# Side-chain replacements in a nanobody against a DUF2283 protein

A tyrosine is the only helical residue in a site otherwise built from strands and loops, where acidic side chains lie among hydrophobic ones. The site belongs to a DUF2283 domain-containing protein from Methanobrevibacter, and the binder is a nanobody of 120 residues.

Target sequence: MQAFKLNYIYDYEYDLVDLTIKNDFKYLKSIEICKGIILDFDENYCPVAIEMISASKILGIDKKFLVSPDINMSISVNDDLIKLEINFTFVDNKLEQDVSIKQNIANNYGIPSIETLLSTA

Starting nanobody: QLQLVESGGGLVQAGGSMRLSCAASGTKNIYLFGWHRQAPGKQRELVARILRVTPIYDDSVKGRFTISRDNTKNTVYLQMNSLKVEDTAVYYCAAILPEDATNINDFNYWGQGTQVTVSS

All structures and all shifts in binding described here are computed predictions, unchecked by experiment. Residues are numbered sequentially along each chain, not by an antibody scheme. Each round compares a variant with the reference, the best design up to that point, beginning with the starting nanobody.

## Round 1: I56V

Shortening I56 in the binder's CDR2 to valine leaves the modelled interface about the same. Valine rests against target Y14 as isoleucine does, so the extra carbon seems unnecessary for that contact. Binder R52 loses its salt bridge to target D18 and its hydrogen bond to T20, while new packing appears against target D18 and E51. The reference keeps I56.

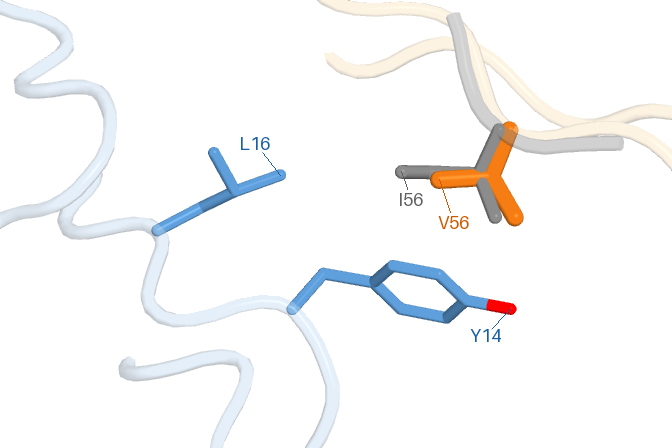
I56V beside target Y14 and L16, with the old side chain in gray, the new one in orange and target residues in blue. Throughout, dashed lines are the polar contacts of just the one model drawn; only those that persist from model to model count as bonds in the text.

## Round 2: R52S

With R52S in CDR2, the modelled interface deteriorates sharply. In the reference, the arginine forms salt bridges with target D18 and D40, hydrogen-bonds to T20, lies against A49 and makes a backbone hydrogen bond to E51. The variant cannot be placed reliably on the target, so its contacts are unknown. A short, neutral serine presumably can neither reach the acidic groups nor balance their charge. R52 stays.

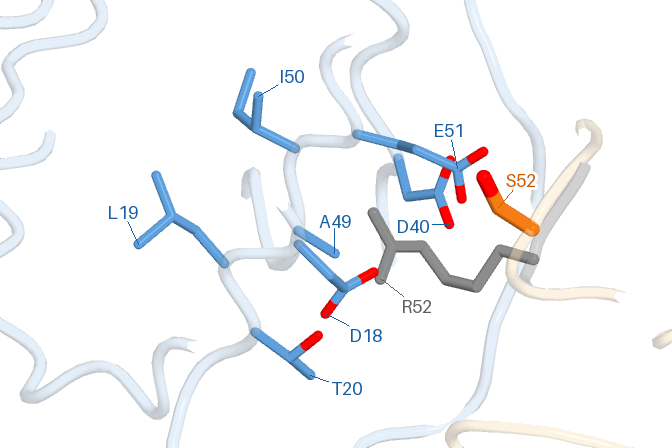
R52S, laid onto the reference pose, with target residues including D18, T20, D40, A49 and E51.

## Round 3: L51K

Lysine replaces L51 in CDR2, and the modelled interface deteriorates severely. The leucine sits against target L16 and E51, whereas the lysine variant has no dependable docked arrangement. A positive charge might look attractive near a glutamate, but losing a branched hydrophobic partner for target L16 probably costs more. The replacement is dropped.

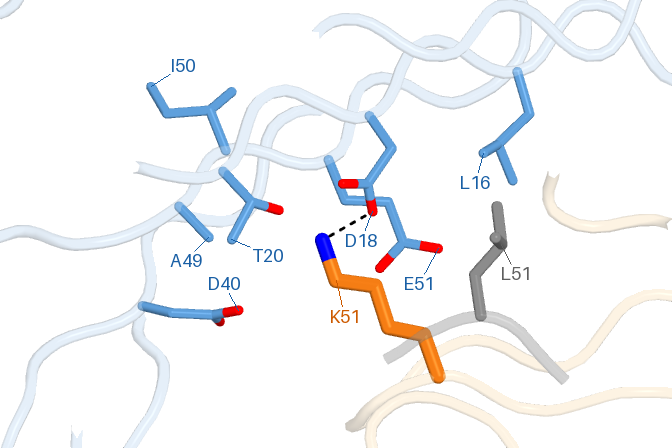
L51K among target residues including L16, D18, D40 and E51.

## Round 4: Y57H

The modelled interface holds steady when Y57 in CDR2 becomes histidine. Either ring only grazes target Y14, which suggests a peripheral position. The salt bridge from binder R52 to target D18 disappears without an evident penalty. Y57 is retained.

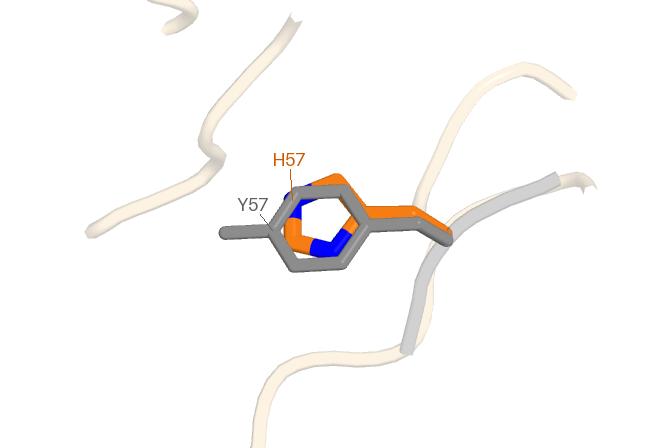
Y57H, with no target residue near enough to be drawn.

## Round 5: L51R

L51R puts arginine in CDR2, and the modelled interface deteriorates. The setback is smaller than with lysine, but again no trustworthy pose emerges to show what becomes of leucine's contacts with target L16 and E51. Together, the two replacements suggest that this position suits a nonpolar side chain better than a long cation, despite the acids nearby. The reference keeps L51.

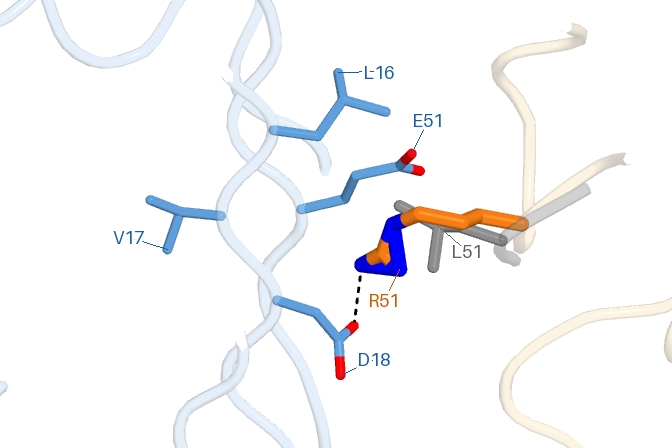
L51R with target L16, V17, D18 and E51.

## Round 6: P98L

Replacing P98 in CDR3 with leucine improves the modelled interface. Proline lies against target T20, while leucine reaches the aromatic ring of F25 in a target loop. Elsewhere, binder N29 gains a hydrogen bond to target D24, and target D18 gains a hydrogen bond from binder Y31 and packing from binder L51.

There are losses too. Binder N29 stops packing against target F25, and binder R52 gives up its contact with target A49 and its backbone hydrogen bond to E51. The benefit may come from the hydrophobic contact with F25, from freeing the backbone of proline's constraint, or from both. P98L enters the reference.

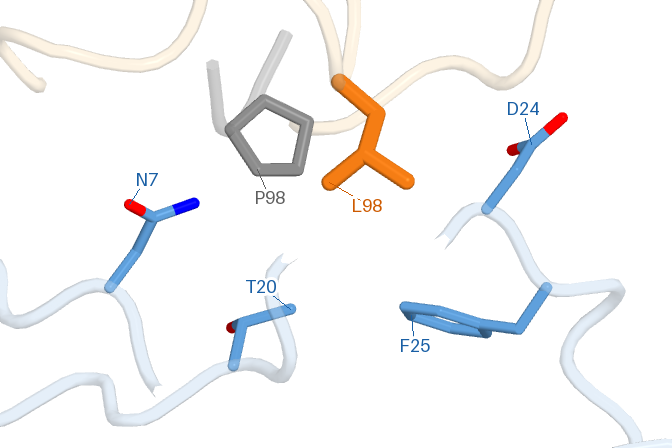
P98L with target N7, T20, D24 and F25.

## Round 7: N29T

The modelled interface improves with N29T in CDR1. Asparagine hydrogen-bonds to target D24 and the backbone of F25. Threonine preserves these bonds, adds a backbone hydrogen bond to D24 and nestles against both residues. Its hydroxyl and methyl groups plausibly suit a loop that offers polar and aromatic partners side by side. Binder V53 also gains contact with target I38, and binder L98 with target T20. N29T is carried forward.

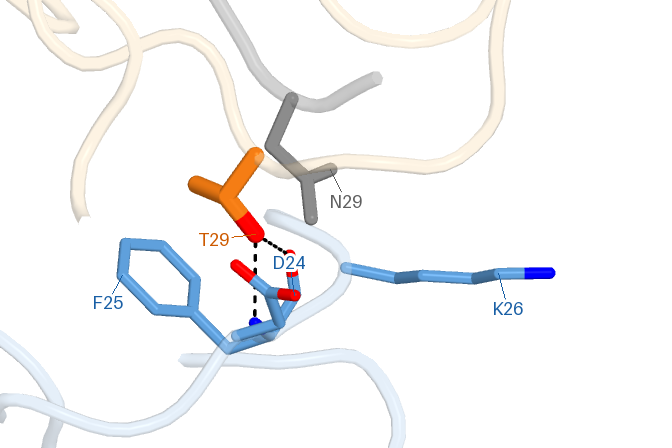
N29T beside target D24, F25 and K26.

## Round 8: T102R

T102R in CDR3 makes little difference to the modelled interface. Arginine, like threonine, merely brushes target I9, although binder I56 picks up a contact with target L16. The added charge finds no acidic partner, which may be why it brings no benefit. T102 remains.

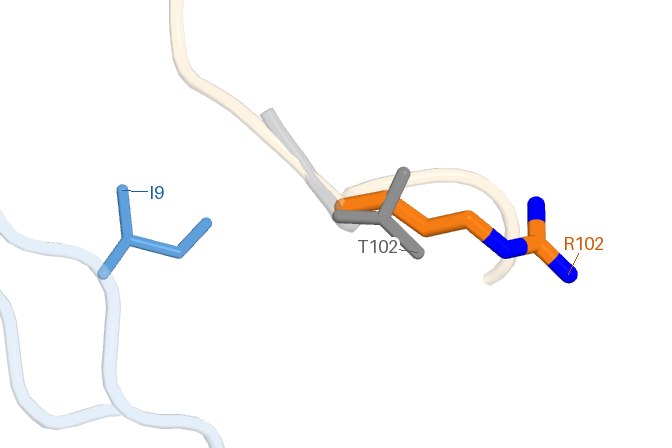
T102R near target I9.

## Round 9: A101F

When phenylalanine replaces A101 in CDR3, the modelled interface deteriorates. In the reference, alanine makes only glancing contact with target I9, while the new ring presses against N7 and I9. However, binder T29 loses its backbone hydrogen bond to target D24 and its packing against D24 and F25. The bulky ring may shift the binder, gaining local contact at the expense of CDR1. A101 stays.

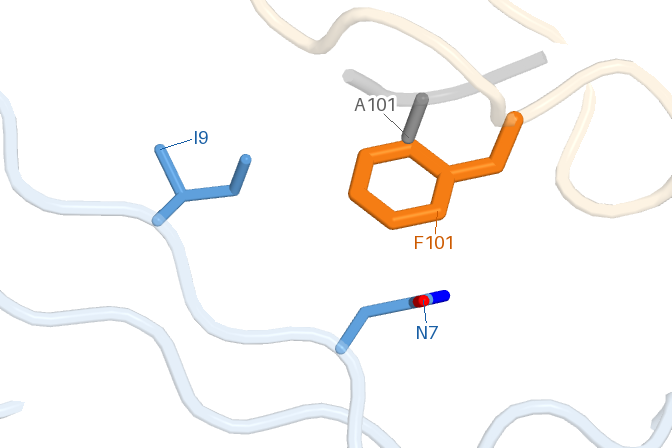
A101F with target N7 and I9.

## Round 10: T54N

The modelled interface deteriorates on changing T54 in CDR2 to asparagine. Threonine packs against target L16 and I53 and hydrogen-bonds to E51 through both side chain and backbone. Asparagine keeps only the backbone bond and the I53 contact. Threonine's compact mix of polar and nonpolar groups appears to fit better, and a new contact between binder R52 and target F25 does not compensate. T54 is retained.

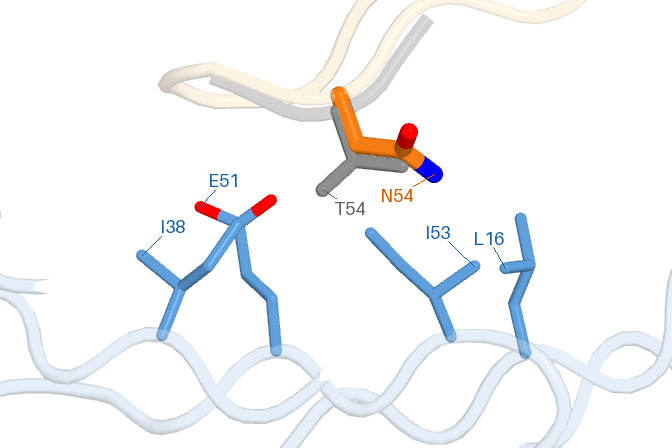
T54N with target L16, I38, E51 and I53.

## Round 11: I104M

Methionine in place of I104 in CDR3 improves the modelled interface. It maintains isoleucine's contacts with target I9 and D11 and extends to L16, which binder I56 now also meets. A longer, unbranched side chain probably covers this largely hydrophobic stretch of the strands more fully. I104M joins P98L and N29T in the reference.

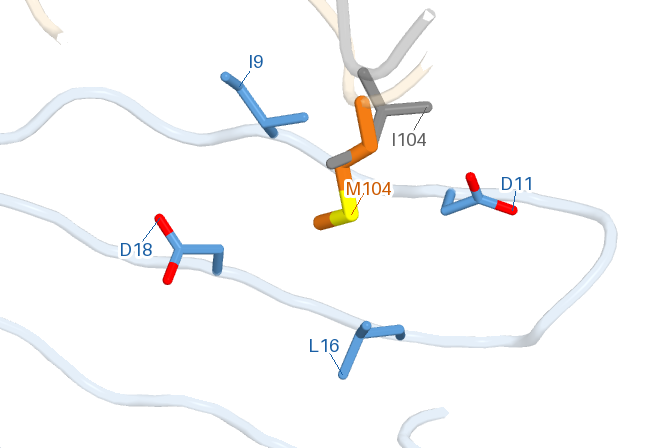
I104M with target I9, D11, L16 and D18.

## Round 12: K28G

After K28G in CDR1, the modelled interface is essentially unchanged. The lysine forms a salt bridge with target D24 in the starting design, but in the present reference it hardly meets that residue, and the same is true of glycine. Binder A101 gains a backbone hydrogen bond to target N7 with no clear benefit. K28 remains.

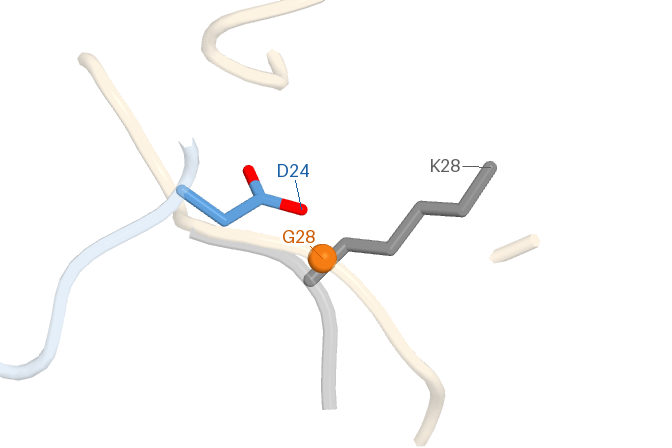
K28G near target D24.

## Round 13: I56L

Exchanging I56 in CDR2 for its isomer leucine leaves the modelled interface comparable to the reference. Leucine keeps the contact with target Y14 but loses that with L16. Taken with the valine result, this suggests that several aliphatic shapes serve equally well against the tyrosine ring. The replacement is not adopted.

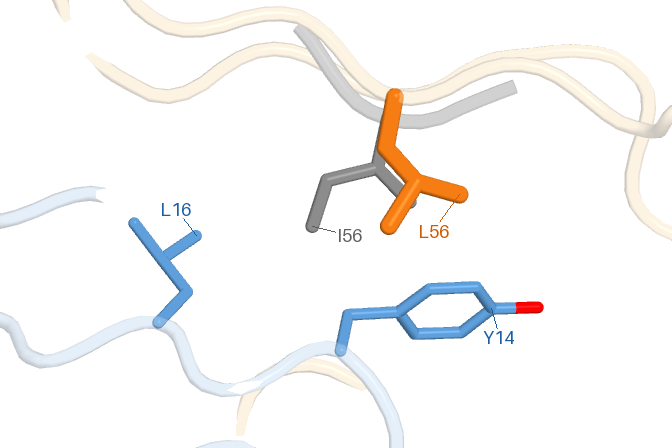
I56L beside target Y14 and L16.

## Round 14: K28N

The modelled interface neither improves nor deteriorates appreciably with K28N in CDR1. Asparagine, like lysine, stays at the fringe of target D24. Since glycine is also tolerated, neither charge nor length seems important here. The reference is unchanged.

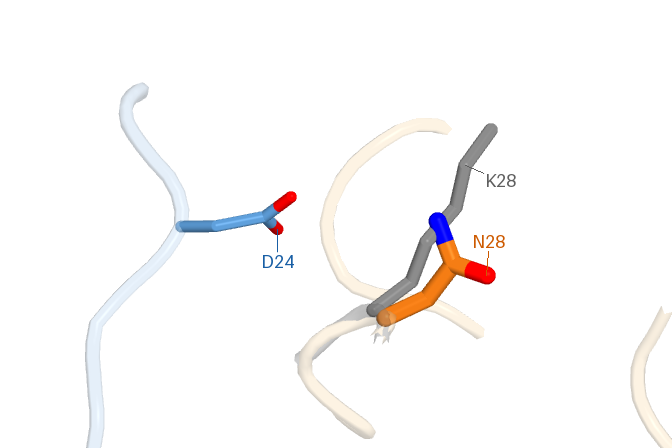
K28N near target D24.

## Round 15: A101G

A101G removes a methyl group from CDR3, and the modelled interface deteriorates. Alanine's light touch on target I9 gives way to no persistent contact, although binder T102 now rests against I9. Binder T29 loses its hydrogen bonds and packing with target D24.

Both a larger and a smaller residue at position 101 thus disturb CDR1. Alanine may support a CDR3 shape that seats the whole binder well, though the contacts do not reveal how. A101 is kept.

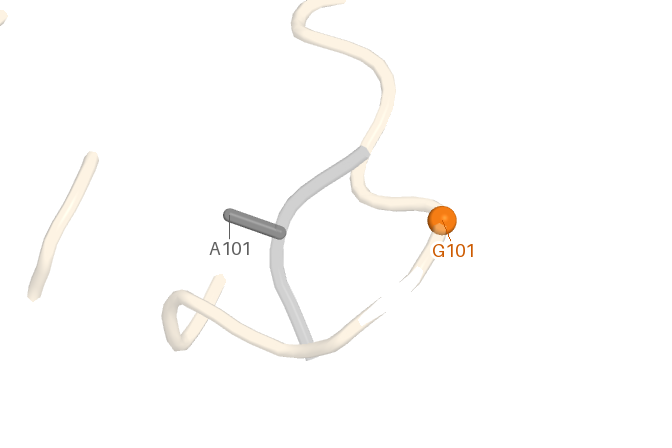
A101G, with the reference binder laid onto the variant's pose and no target residue near enough to be drawn.

## N29T, P98L and I104M together

The best design of the series carries N29T, P98L and I104M. Its modelled interface improves greatly on that of the starting nanobody and is predicted with confidence.

Final nanobody: QLQLVESGGGLVQAGGSMRLSCAASGTKTIYLFGWHRQAPGKQRELVARILRVTPIYDDSVKGRFTISRDNTKNTVYLQMNSLKVEDTAVYYCAAILLEDATNMNDFNYWGQGTQVTVSS

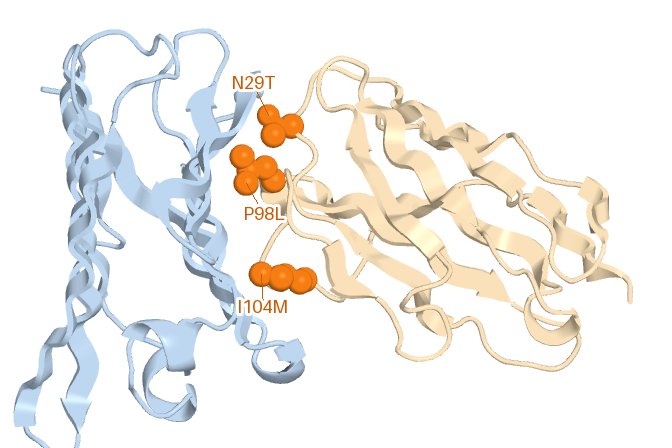
The final complex, with the target in pale blue, the binder in pale orange and binder T29, L98 and M104 as orange spheres.

## What this target wants from a binder

The predictions favor a CDR2 that matches charge and hydrophobic surface position by position. Arginine at 52 pairs with target D18, D40 and E51 in the final model. Beside it, a nonpolar leucine at 51 covers target L16, and threonine at 54 combines packing with hydrogen bonds to target E51.

Around this core, the models favor threonine at binder position 29 against target D24 and F25, leucine at 98 against target T20 and F25, and flexible methionine at 104 across target I9, D11 and L16. Binder Y31, R49, V53 and N71 also make contacts, but no round tests them. Binder positions 28, 57 and 102 tolerate the replacements tried, and position 56 accepts valine or leucine.

The predictions argue against cutting binder R52 down to serine, placing a positive charge at 51, putting asparagine at 54, or exchanging A101 for phenylalanine or glycine. An added contact is best judged by its effect on the whole modelled interface, including whether binder T29 stays seated on the target loop.